The target is a DUF7832 domain-containing protein from Methylococcaceae, possibly a single domain of it: MSYDQGYWHTDECSKQGLPEENAATHIAVYVLWCIKRNFLSDEMEQLDPEALRQVRGGQLSAAQYFENSMDWKFGEWCLNDAGNQFTLAYYDNYLADIYQYFPSIVYGKWSELDANSVTEFLDSKYLDFTQGKFRKKKPWWRFW

The starting binder is a nanobody, numbered sequentially rather than by an antibody scheme: EVQLVESGGGLVQAGGSLRLSCVASGIDVEVSALAWYRQPPGNERDWVATIVGGLTGYADSVKGRFTVSRDNAKNTLYLQMNSLEPEDTATYYCWDHDREIWGQGTLVTVSS

The two are predicted to dock like this:
């Protein structure tokens, strides 16, 4: 199941007169946060380990990693259990939160954004999650 | 294998201080969401403090008296407890939120 894809936003990004590559900026920031928290699945860690090493070292942007290594698709297969538990509970709110608090990353140019402010905000939301302030959603396979 | 091992508990007079340690193995303390809980005798476990990235959160009953911190080089989580009260008497547990793993606990007894 996909949480988000860059391809879902290209039409609206283009209608606003922005480069299509900006369609995925908000997703790439979230992916960067997942990388920083070690939330990637074992499968994703093995998919393109050199590119991932370069993201962690600051030589490759998370925007380039998301496009080239993740095929602009962000879904449950990308994350481990901890990452998925939070993302299932929060991601719908993430889209509203970035419009409210970080409108510059919505279709924003990666080289111009303050990614650290967004990842610190996400750390704040994860802290709230650990304190039971969000309703946890079960993955569909756990109902049976 | 992930393990969390608490230490530093003991008997202390009211108003005193203790520092608890939780040595982790199999996880990276720097990037993990870690917490302290406590279980008073005959009661359920209560949340005390959590650390995520550079952020900390505290239960109202311990704010201003307790400080959670970590030493990434030693892969260790700390709880500095000041101005201890008899109500702080409990077994204190380290908790890894991401993996849902508990430590064994360390007993703190605060005498009046």
């Amino acid at each position: 199941m996909s949480y988000d894809q860059g391809y879902w936003h290209t039409d609206e990004c283009s209608k606003q007169g922005l480069p299509e590559e900006n369609a995925a900026t908000h997703i790439a920031v979230y992916v960067l946060w997942c990388i920083k928290r070690n939330f990637l699945s074992d499968e994703m860690e093995q998919l393109d380990p050199e590119a991932l090493r370069q993201v962690r070292g600051g030589q490759l942007s998370a925007a380039q990693y998301f496009e080239n290594s993740m095929d602009w698709k962000f879904g449950e297969w990308c994350l481990n259990d901890a990452g998925n538990q939070f993302t299932l509970a929060y991601y719908d709110n993430y889209l509203a939160d970035i419009y409210q608090y970080f409108p510059s990353i919505v279709y924003g140019k990666w080289s111009e954004l303050d990614a650290n402010s967004v990842t610190e905000f996400l750390d704040s939301k994860y802290l709230d999650f650990t304190q039971g302030k969000f309703r946890k959603k079960k993955p569909w396979w756990r109902f049976w | 294998e992930v393990q969390l091992v608490e230490s530093g508990g003991g008997l202390v007079q009211a108003g005193g201080s203790l520092r608890l340690s939780c040595v982790a193995s199999g996880i990276d303390v720097e990037v993990s969401a870690l917490a302290w809980y406590r279980q008073p005798p005959g009661n359920e476990r209560d949340w005390v403090a959590t650390i995520v990235g550079g952020l900390t959160g505290y239960a109202d009953s311990v704010k201003g008296r307790f400080t959670v911190s970590r030493d990434n080089a030693k892969n260790t989580l700390y709880l500095q407890m000041n101005s201890l009260e008899p109500e702080d008497t409990a077994t204190y547990y380290c908790w890894d939120h991401d993996r849902e793993i508990w430590g064994q606990g360390t007993l703190v007894t605060v005498s009046s």

The site is largely helical. The binder's Ala33, Thr50 and Val52 lie against target Tyr126 and Leu127, while Leu55 covers target Asp123 and Ser124. From CDR3, His97 and Asp98 both hydrogen-bond to Tyr126. At the margins, binder Val31 meets target Asn38, and framework Trp47 meets target Gln131. Every structure and binding change here is computed, not measured.

Each mutant is built on the running best and compared with it. For p.Thr56Leu, the predicted change in binding is a decrease. This CDR2 threonine only grazes target Leu127, and with leucine the model finds no reliable pose. So faint a contact does not explain the loss.

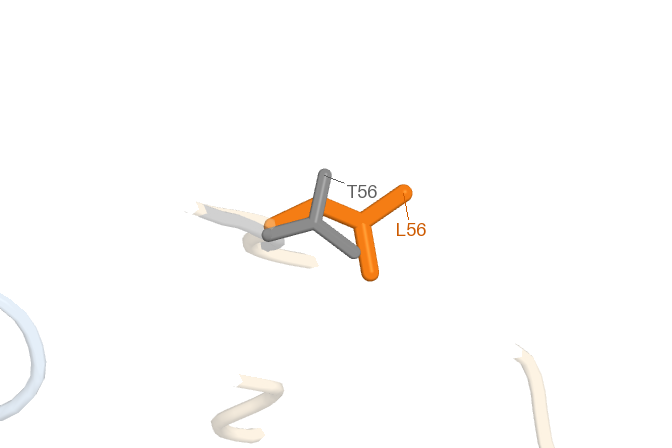
p.Thr56Leu is overlaid on the earlier pose, with the old side chain gray and the new one orange; target residues, blue in these close-ups, are too distant to appear. In every panel, a dashed line is a polar contact in that particular model; the discussion ignores those that don't recur across predictions.

What is modeled next is p.Val52Leu, and it appears to impair binding. In CDR2, valine rests against target Tyr126 and Leu127, whereas leucine leaves the docking uncertain. Hydrophobicity is retained, so valine's compact shape probably matters.

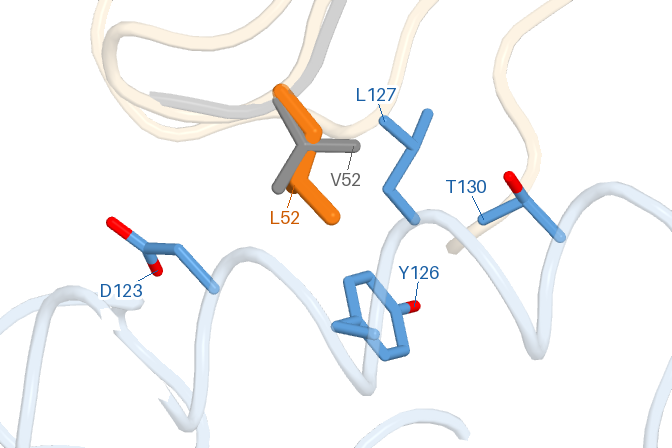
p.Val52Leu is overlaid on the earlier pose beside target Asp123, Tyr126, Leu127 and Thr130.

As I see it, p.Gly53Glu is a predicted loss for binding. This CDR2 glycine just brushes target Arg37 and Asp123, and the mutant has no dependable pose. Glutamate could in principle pair with the arginine, but may be too long or repelled by the aspartate.

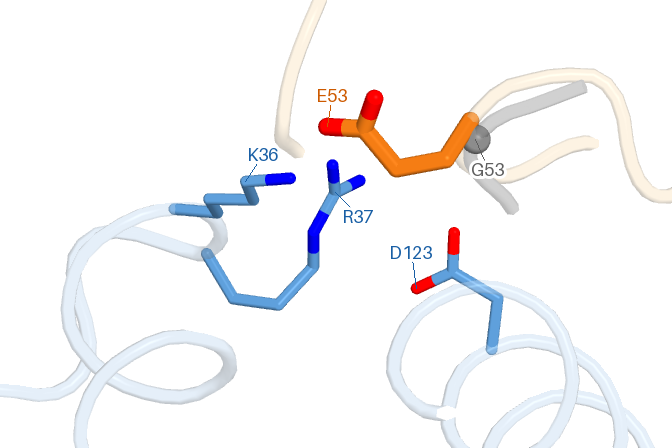
p.Gly53Glu is overlaid on the earlier pose near target Lys36, Arg37 and Asp123.

For p.His97Thr, predicted binding goes down. The CDR3 histidine hydrogen-bonds to target Tyr126 and lies against Phe129 and Thr130. With threonine, the binder's placement becomes doubtful, perhaps because a short side chain cannot replace the ring's reach and surface.

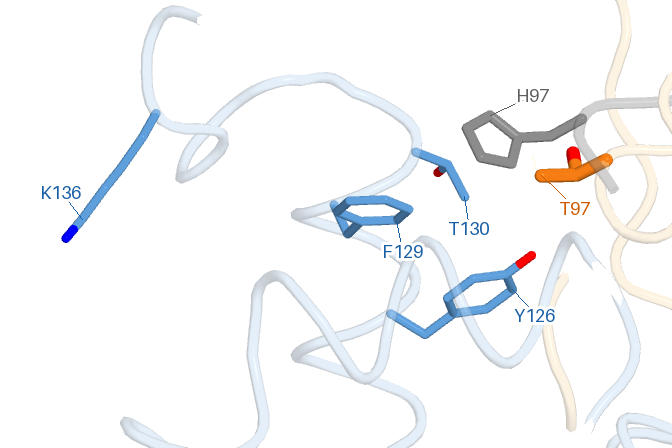
p.His97Thr is shown with target Tyr126, Phe129, Thr130 and Lys136.

Here the model takes p.Asp98Arg, which appears to weaken binding. The CDR3 aspartate touches target Ala82 and hydrogen-bonds to Tyr126, while arginine yields no trustworthy complex. Its greater length and opposite charge could both be at fault.

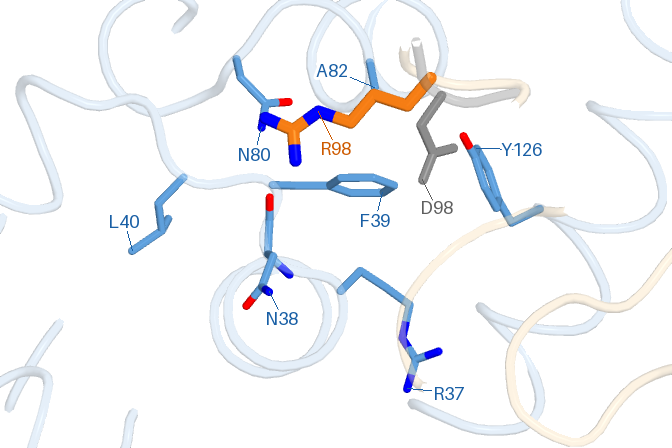
p.Asp98Arg is overlaid on the earlier pose among target residues including Arg37, Ala82 and Tyr126.

I read p.Gly53Ala/p.Glu100Lys as a predicted gain, and this mutant becomes the running best. Before and after, binder position 53 skims target Arg37 and Asp123, and position 100, in CDR3, skims target Gln85. These contacts do not account for the gain. Alanine may steady the loop, or lysine may improve the electrostatics, but this mutant cannot separate the two.

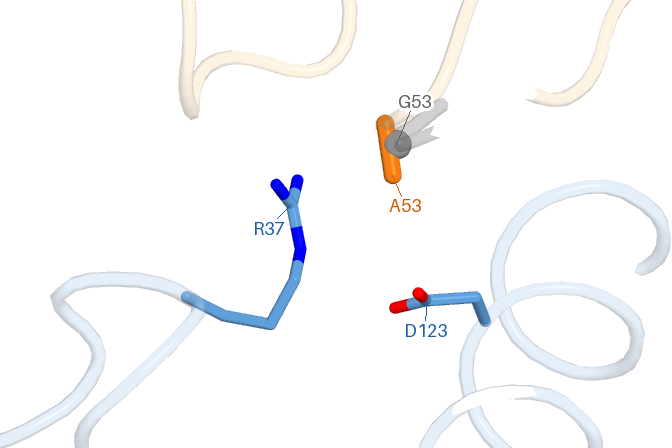
The p.Gly53Ala mutation is shown with target Arg37 and Asp123.

The computed change for p.Val31Pro is a large increase in binding, and proline is carried forward. In the running best, this CDR1 valine touches target Asn38 and makes a backbone hydrogen bond to Arg37. Proline gives up that bond but nestles against both residues. Its ring restricts the backbone, so it may hold the loop in a shape that suits the site.

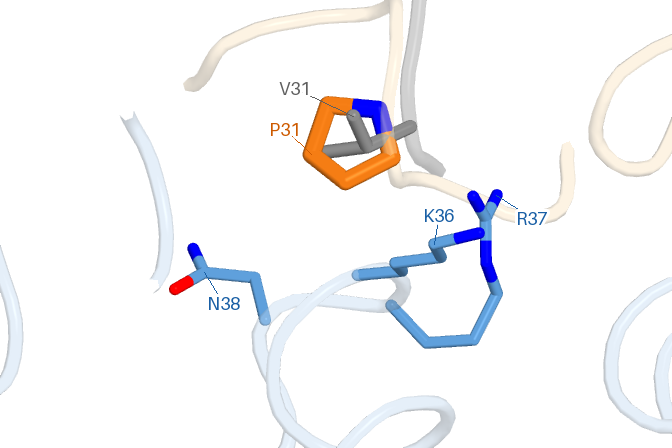
p.Val31Pro is shown with target Lys36, Arg37 and Asn38.

When p.Asp98Met is modeled, it appears to impair binding severely. Aspartate's contact with target Ala82 and bond to Tyr126 give way to an unresolved pose. Methionine is longer and a poor hydrogen-bond partner, which suggests that nonpolar surface is no substitute here.

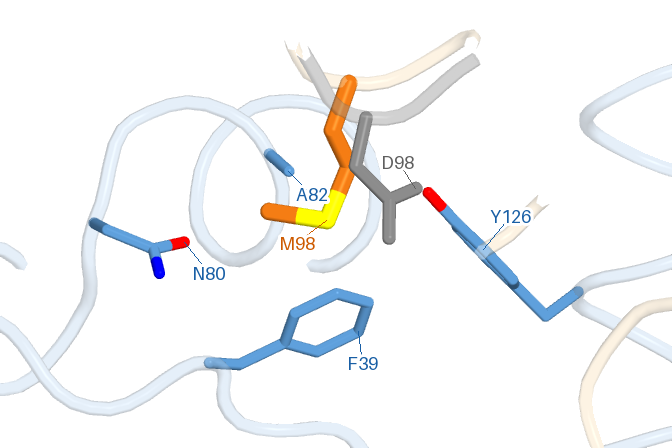
p.Asp98Met is overlaid on the earlier pose with target Phe39, Asn80, Ala82 and Tyr126.

To my eye, p.Ala33Tyr is a large predicted loss. The CDR1 alanine sits directly against target Tyr126, and the mutant cannot be docked with confidence. There is probably no room for a second aromatic ring.

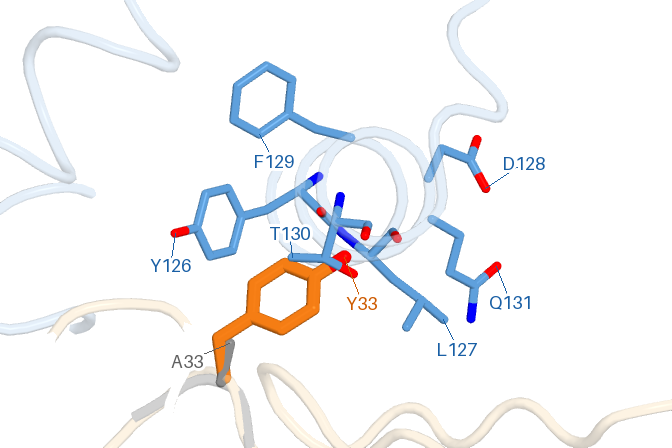
p.Ala33Tyr is overlaid on the earlier pose beside target residues Tyr126 through Gln131.

For p.Lys100Glu, the prediction is a steep decrease in binding. Lysine has only a glancing contact with target Gln85, yet restoring glutamate leaves no reliable pose. This reversal isolates one half of the earlier pair: Lys100 matters in the current background, while the contribution of Ala53 remains unknown. The contact does not explain it, though the target's net negative charge could favor lysine from a distance.

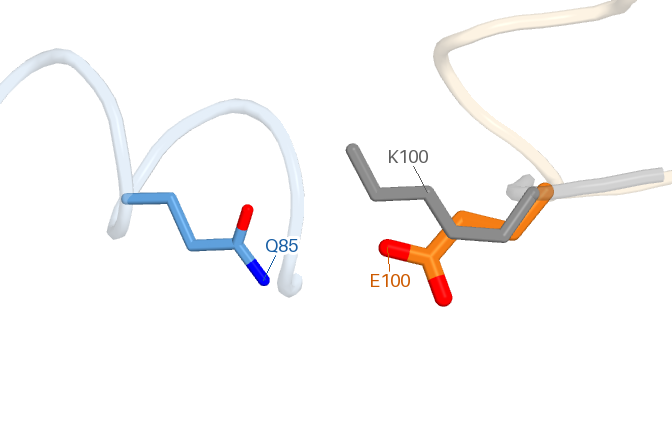
p.Lys100Glu is overlaid on the earlier pose near target Gln85.

The modeled mutation is now p.Asp98Phe, and it appears to damage binding badly. Where aspartate meets target Ala82 and bonds to Tyr126, phenylalanine gives no convincing arrangement. Like methionine, it adds bulk and removes the carboxylate, and either could be costly.

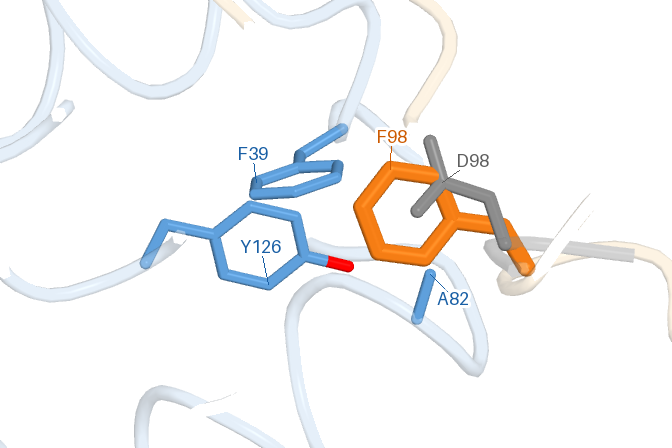
p.Asp98Phe is overlaid on the earlier pose with target Phe39, Ala82 and Tyr126.

I take p.Gly54Ser to be a predicted gain, and it joins the running best. Neither residue makes a lasting contact with the target, so the interface offers no direct explanation. Serine may make CDR2 less flexible.

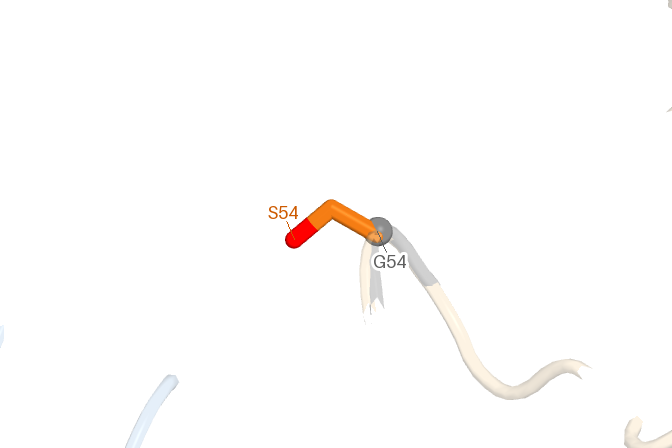
p.Gly54Ser is shown, with no target residue near enough to draw.

Predicted binding falls with p.Val52Thr. The binder adopts a different pose: instead of lying against target Tyr126 and Leu127, position 52 now touches target Leu47 and Trp77 and hydrogen-bonds to Asp71. Threonine is close to valine in shape but swaps a methyl for a hydroxyl. Taken with the leucine mutant, this suggests that the original site needs both compactness and hydrophobicity.

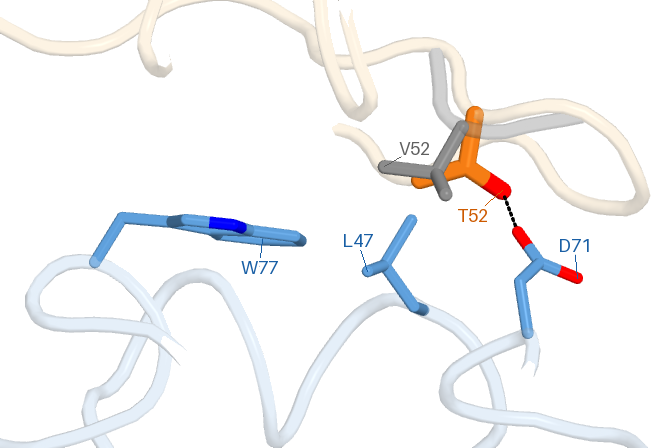
p.Val52Thr is shown with target Leu47, Asp71 and Trp77, the old binder overlaid on the new pose.

What is modeled in this case is p.Pro31Asp, and it appears to impair binding greatly. Proline's fit against target Arg37 and Asn38 is replaced by an uncertain pose. A nearby arginine evidently does not guarantee a useful salt bridge, and proline's rigidity and nonpolar surface may be worth more.

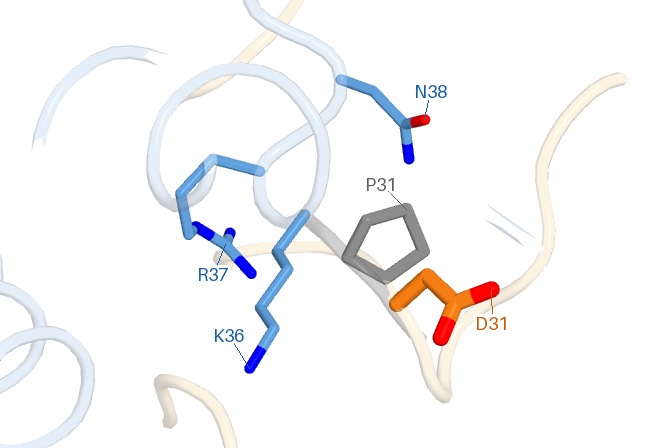
p.Pro31Asp is shown with target Lys36, Arg37 and Asn38.

The way I see it, p.Gly57Asp is a predicted gain for binding, and the running best takes it up. This CDR2 glycine hardly reaches target Leu127 and Gln131. Aspartate hydrogen-bonds to Gln131 and forms a salt bridge with Lys133, in a target loop. The benefit plausibly comes from placing a carboxylate within reach of two complementary partners.

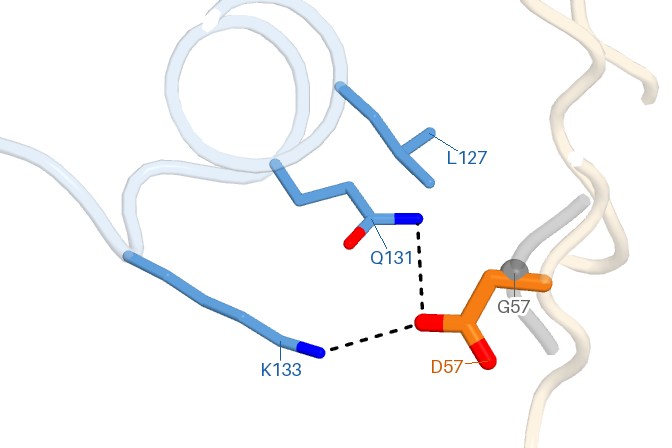
p.Gly57Asp is shown with target Leu127, Gln131 and Lys133.

For p.Asp98Glu, the computed change in binding is a decrease. Glutamate keeps aspartate's contacts with target Ala82 and Tyr126, including the hydrogen bond. However, the binder's neighboring His97 loses its own bond to Tyr126 and its contact with target Phe129. One extra methylene seems enough to shift CDR3, so even a conservative mutation calls for a look at its neighbors.

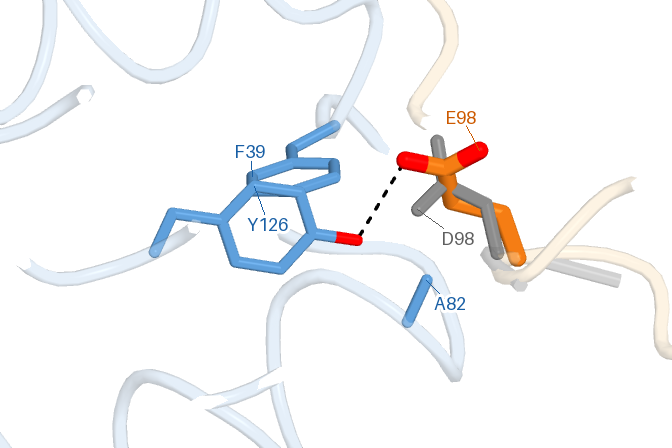
p.Asp98Glu is shown with target Phe39, Ala82 and Tyr126.

The best design overall carries p.Val31Pro/p.Gly53Ala/p.Gly54Ser/p.Gly57Asp/p.Glu100Lys. It has a confidently modeled interface and is predicted to bind far better than the starting nanobody.

Its sequence is: EVQLVESGGGLVQAGGSLRLSCVASGIDVEPSALAWYRQPPGNERDWVATIVASLTDYADSVKGRFTVSRDNAKNTLYLQMNSLEPEDTATYYCWDHDRKIWGQGTLVTVSS

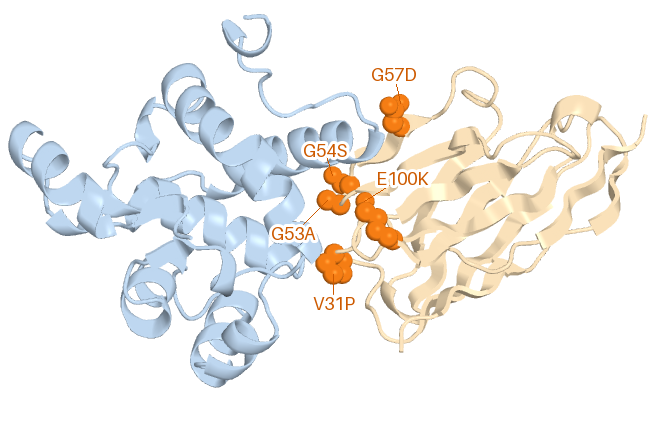
The final complex is shown with the target pale blue, the binder pale orange and the side chains that differ from the start as orange spheres.

The predictions favor a binder fitted closely around target Tyr126 and Leu127. That means a small residue at binder position 33, a compact hydrophobic valine at 52, and His97 with the short, acidic Asp98, both hydrogen-bonded to Tyr126. Binder Trp47, Thr50 and Leu55 provide further contact, though they remain untested.

Around this core, the model prefers proline at binder position 31 against target Arg37 and Asn38, and aspartate at 57 facing target Gln131 and Lys133. It also prefers Ser54 and Lys100, for reasons the contacts leave open, and accepts Ala53 beside target Asp123. It disfavors extra bulk at binder positions 33, 52 and 98, a hydroxyl at 52, leucine at 56, threonine at 97, and acidic side chains at 31, 53 and 100.